# Editing a minibinder against TFIID subunit 1-like

The target is transcription initiation factor TFIID subunit 1-like, from Euteleostomi.

Target sequence: MVTLSSVLESIINDMRDLPNTYPFHTPVNGKVVKDYYKIITRPMDLQTLRENVRKRMYPSREEFRESVELVYKNSATYNGAKHPLTLVSQAMLNLCDEKLKEVDVYLLLGLHILAKRLKGC

Starting binder: MTKKEELLKEAEKLYEEKIKPKASEKQSYESWLSMMVDLDADDEKVVAQLEKMLKDFKAVIAADEAKQ

All structures and binding effects here come from computational prediction, and none has been measured.

## Design 1: S34A

Relative to the starting design, S34A is predicted to give a roughly equivalent binder. Ser34, in the binder's second helix, only grazes target Val32, and alanine does the same, so the hydroxyl seems dispensable. Elsewhere, binder Asp56 gains contact with target Pro19 and a hydrogen bond to the target's Asn20 backbone, without evident benefit. Ser34 stays.

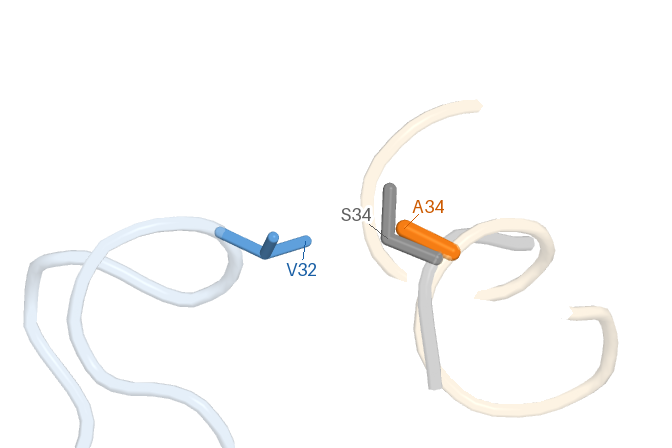
S34A near target Val32, with the old side chain in gray, the new one in orange and target residues in blue. Each close-up shows one of several predicted models, with close polar atoms joined by dashes; the text goes by what most predictions agree on, which may be fewer bonds.

## Design 2: F57W

The predicted verdict on F57W is reduced binding. Phe57, in the binder's third helix, rests against target Asn20, Pro84 and Leu85. With tryptophan, the binder has no reliable pose, so the new contacts are unknown. The larger ring may simply not fit, and Phe57 is retained.

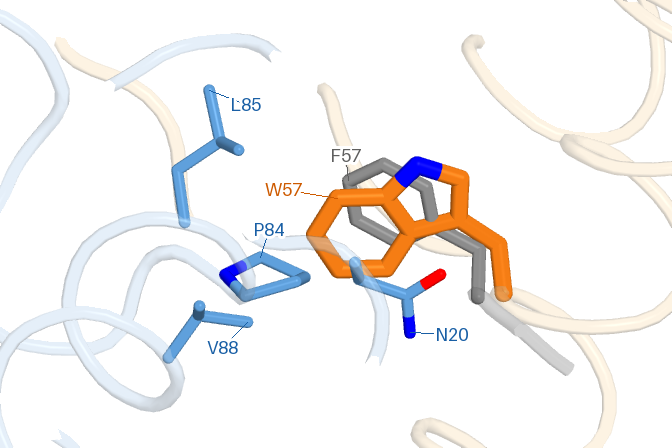
F57W with target Asn20, Pro84, Leu85 and Val88.

## Design 3: V37A

V37A, applied to this binder, is expected to yield looser binding. Binder Val37 sits in a loop without any consistent target contact, yet the alanine variant cannot be placed confidently. Contacts don't explain this, though valine's bulk might support the binder's own shape. The edit is dropped.

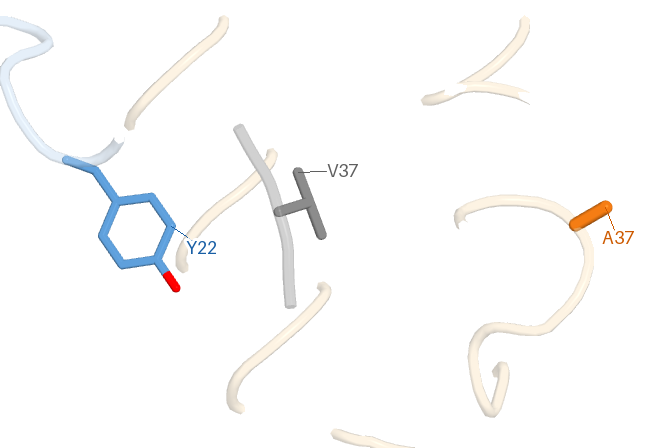
V37A laid onto the earlier design's pose, near target Tyr22.

## Design 4: F57A

Compared with the best design so far, F57A makes a poorer binder in the model. Alanine removes the ring that lies against target Asn20, Pro84 and Leu85, and no dependable pose emerges. A methyl group probably covers too little of this largely nonpolar patch, so phenylalanine stays.

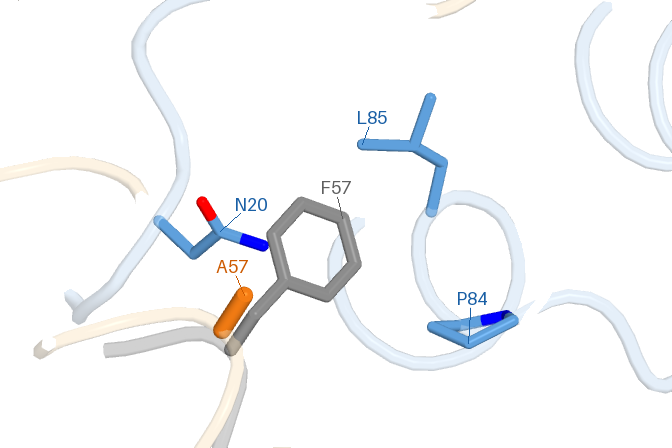
F57A with target Asn20, Pro84 and Leu85.

## Design 5: I19Y

For I19Y, the computed verdict is weaker binding. Ile19, in the binder's first helix, leans on target His83 and Pro84. The tyrosine variant's placement is uncertain, but a long ring with a polar tip plausibly suits this spot less than a compact aliphatic group. Ile19 is kept.

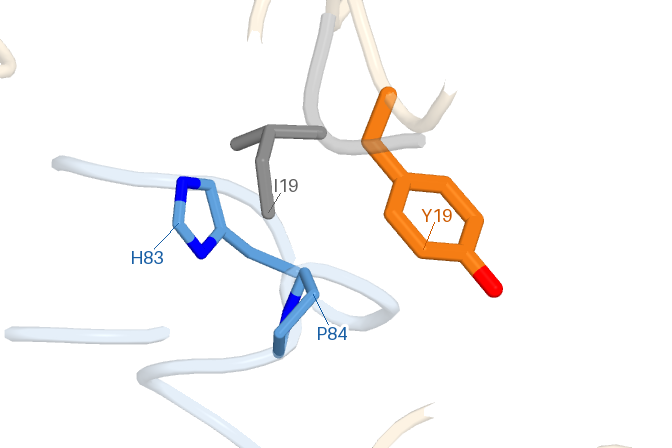
I19Y overlaid on the earlier design's pose, beside target His83 and Pro84.

## Design 6: A23V

A23V yields a looser binder, according to the prediction. Ala23 lies in a binder loop and just brushes target Asn79 and His83. With valine, the model finds no convincing pose. Light contact need not mean spare room, and a branched side chain may crowd the loop. Alanine remains.

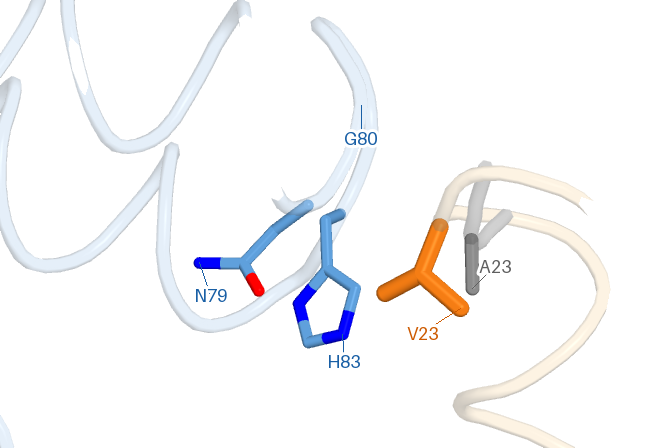
A23V placed on the earlier design's pose, with target Asn79, Gly80 and His83.

## Design 7: A23H

Against the best design so far, A23H is predicted to make a poorer binder. Histidine could in principle hydrogen-bond near target Asn79 and His83, but the pose is again unreliable. Both a polar and a nonpolar enlargement do worse, which suggests size is the constraint. Binder Ala23 stays.

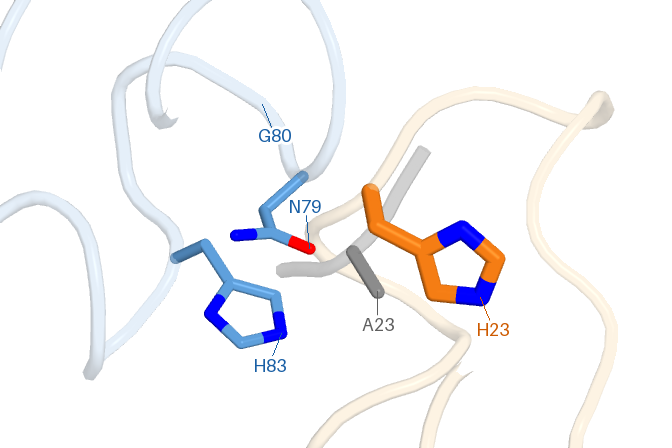
A23H with target Asn79, Gly80 and His83.

## Design 8: V37L

The modelled verdict on V37L is essentially unchanged binding. Neither valine nor leucine at this binder loop position touches the target consistently. Since leucine is tolerated and alanine is not, some hydrophobic bulk may be needed within the binder itself. Val37 is retained.

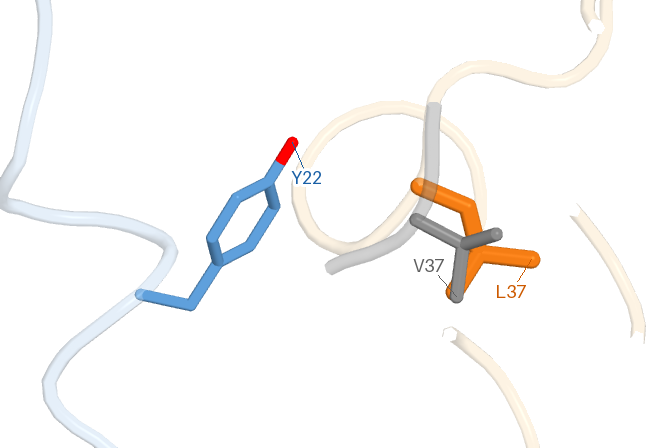
V37L near target Tyr22.

## Design 9: K26H

K26H, applied to this binder, is predicted to yield much tighter binding. In the binder's loop, Lys26 rests against target Ile39. Histidine instead packs against target Tyr78 and hydrogen-bonds to its backbone. A short, fairly rigid ring offers both a packing face and a polar nitrogen, which probably anchors the loop better than flexible lysine. This becomes the best design so far.

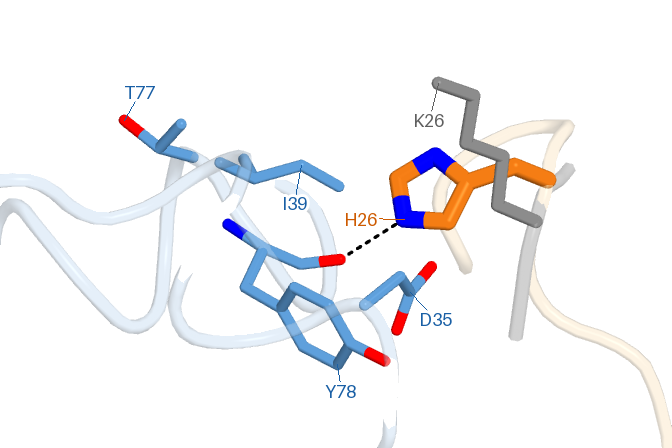
K26H with target Asp35, Ile39, Thr77 and Tyr78.

## Design 10: Q27N

Relative to the best design so far, now carrying His26, Q27N makes a poorer binder by prediction. Binder loop residue Gln27 hydrogen-bonds to target Asn79 and His83. Asparagine keeps those bonds, packs against both residues and adds a backbone-to-backbone bond with target Tyr78, while binder Met35 gains contact with that tyrosine. These gains don't explain the decline; perhaps the shorter side chain strains the loop. Gln27 stays.

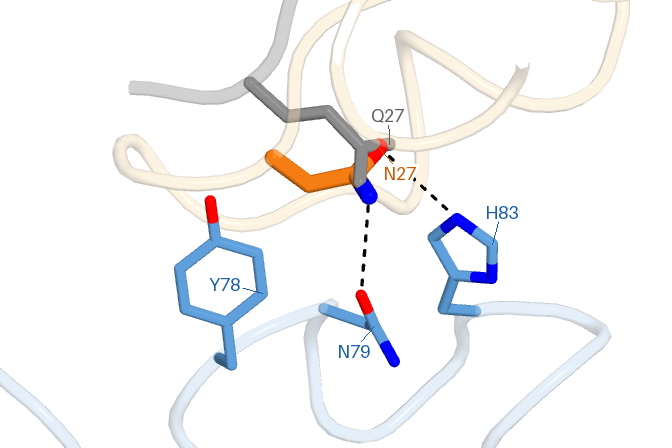
Q27N with target Tyr78, Asn79 and His83.

## Design 11: V60L

The expected verdict on V60L is little change in binding. Val60, in the binder's third helix, meets target Asn20, Pro84, Leu87 and Val88. Leucine keeps all but Leu87, and binder Ile61 loses contact with target Pro84. The patch seems to accept either aliphatic side chain, and valine is kept.

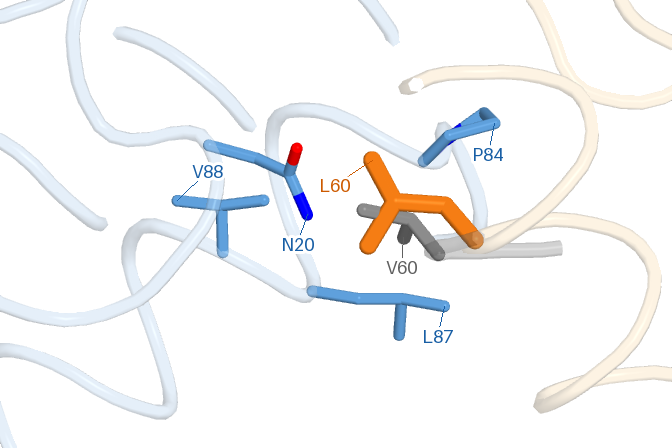
V60L with target Asn20, Pro84, Leu87 and Val88.

## Design 12: S24T

S24T yields a much looser binder in the model. Binder loop residue Ser24 hydrogen-bonds to the target's Tyr78 backbone and pairs backbone-to-backbone with target Asn79. Threonine preserves these bonds and packs against both residues.

Elsewhere, binder Gln27, Met36 and Phe57 gain packing with target His83, Leu85 and Asn20 respectively, while binder Val60 loses target Asn20. The contacts don't account for so large a drop, although the added methyl may shift how the binder sits. Ser24 remains.

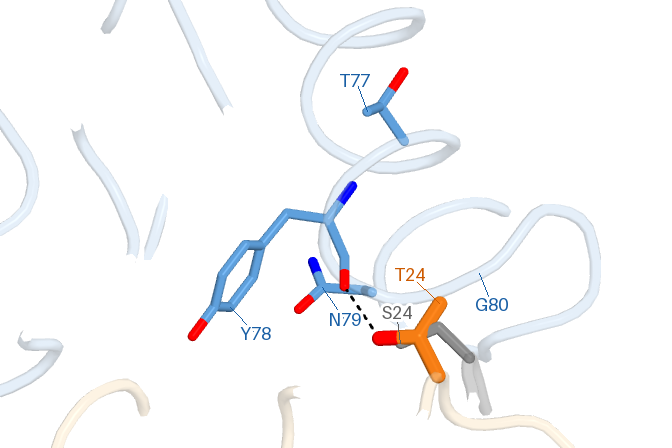
S24T with target Thr77, Tyr78, Asn79 and Gly80.

## Design 13: H26R

Compared with the best design so far, H26R is computed to make a poorer binder. Arginine reaches target Ile39 and hydrogen-bonds to the backbone of target Thr77 and Tyr78. However, histidine's packing against Tyr78 disappears, as does binder Ser24's bond to the Tyr78 backbone. Like lysine, arginine is long and flexible, so the compact ring seems to matter more than hydrogen bonding alone. His26 stays.

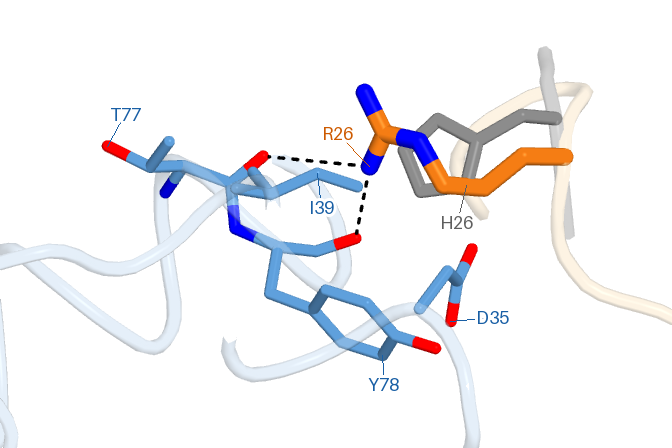
H26R with target Asp35, Ile39, Thr77 and Tyr78.

## Design 14: V60Y

For V60Y, the predicted verdict is sharply reduced binding. Tyrosine still touches target Asn20 and Val88 but gives up Pro84 and Leu87, and a new contact between binder Met36 and target Leu85 does not compensate. A site that accepts valine or leucine apparently cannot seat a large aromatic ring. The edit is discarded.

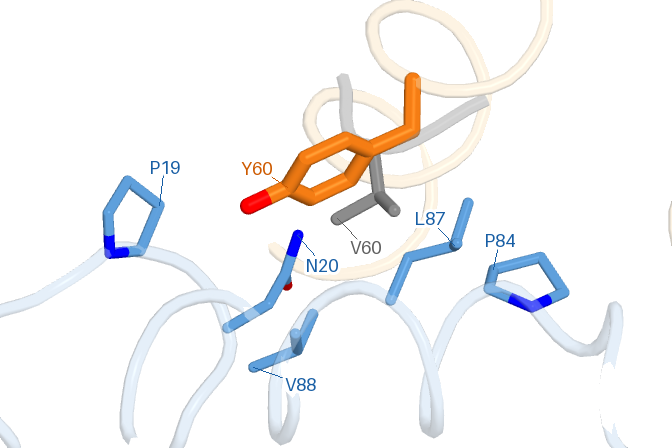
V60Y with target Pro19, Asn20, Pro84, Leu87 and Val88.

## Design 15: F57L

F57L, applied to this binder, is expected to yield far looser binding. Here binder Phe57 lies against target Pro84 and Leu85, whereas leucine meets only target Asn20. Binder Val60 also loses target Asn20 and Pro84, though binder Met36 gains target Leu85. With tryptophan and alanine also worse, the site appears to need phenylalanine's particular size and flat shape. Phe57 is kept.

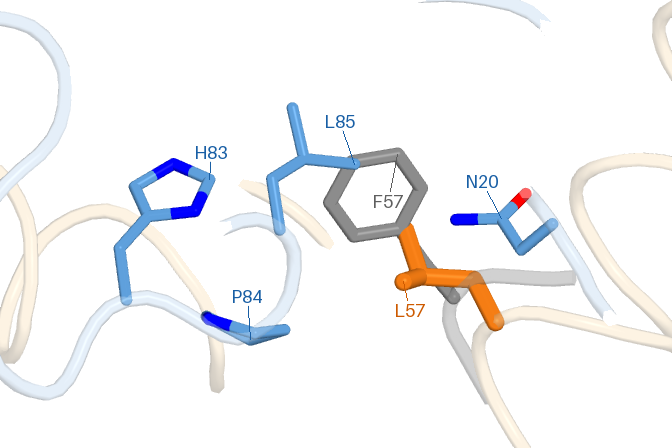
F57L with target Asn20, His83, Pro84 and Leu85.

## Design 16: D56S

Relative to the best design so far, D56S makes a better binder by prediction. Asp56, in the binder's third helix, rests against target Asn20. Serine keeps that contact and adds a hydrogen bond to it, while binder Met36 gains packing with target Tyr22. A small, neutral hydroxyl probably costs less to bury beside the amide than a charged carboxylate. Ser56 is carried forward with His26.

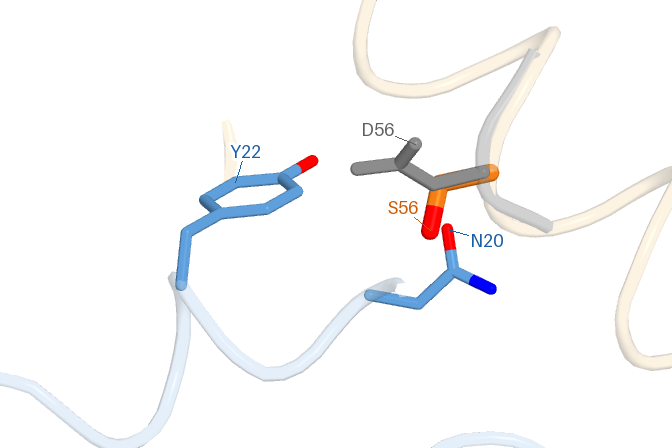
D56S with target Asn20 and Tyr22.

## Design 17: M35A

The computed verdict on M35A is roughly unchanged binding. Met35, in the binder's second helix, packs against target Val33. Alanine only skims target Val32 and Val33, and binder Phe57 loses contact with target His83. These contacts seem to contribute little, but removing them brings no gain, so Met35 stays.

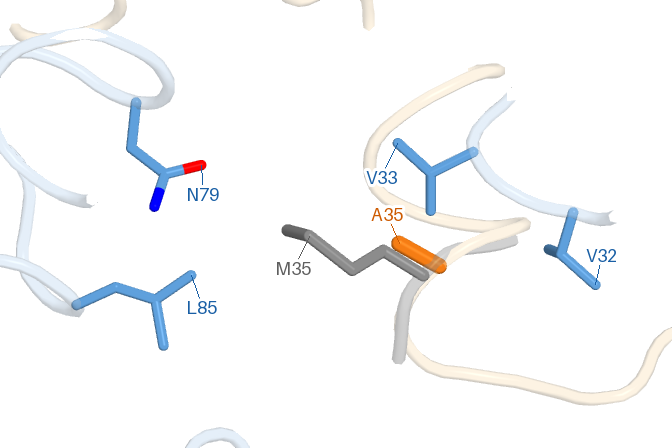
M35A with target Val32, Val33, Asn79 and Leu85.

## What this target wants from a binder

The best design overall carries K26H and D56S. It is predicted to bind far better than the starting design, with a confidently modelled interface.

Final binder: MTKKEELLKEAEKLYEEKIKPKASEHQSYESWLSMMVDLDADDEKVVAQLEKMLKSFKAVIAADEAKQ

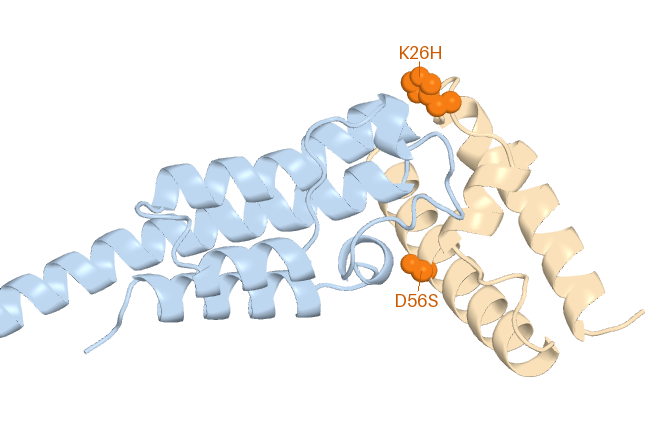
The final complex, with the target in pale blue, the binder in pale orange and the side chains changed from the start as orange spheres.

Around target Tyr78, Asn79 and His83, the predictions favor a closely fitted binder loop: small Ala23, Ser24 bonding to the target backbone, a histidine ring at 26 and Gln27 bonding to Asn79 and His83. In the final model, binder His26 packs against target Ile39 and Tyr78 without its earlier hydrogen bond, so packing may be its steadier contribution.

On the nonpolar patch at target Pro84, Leu85, Leu87 and Val88, the predictions favor phenylalanine at binder position 57 and valine or leucine at 60. Nearby, they prefer isoleucine to tyrosine at 19, and serine to aspartate at 56, facing target Asn20. Binder positions 34 and 35 tolerate alanine, while 37 seems to need aliphatic bulk despite making no consistent target contact.

The predictions argue against enlarging binder positions 23 or 24, shortening 27, placing long cationic side chains at 26, putting tyrosine at 60, or swapping Phe57 for something larger or smaller. Extra contacts alone are a poor guide, since Q27N and S24T both add them and are still predicted to weaken binding.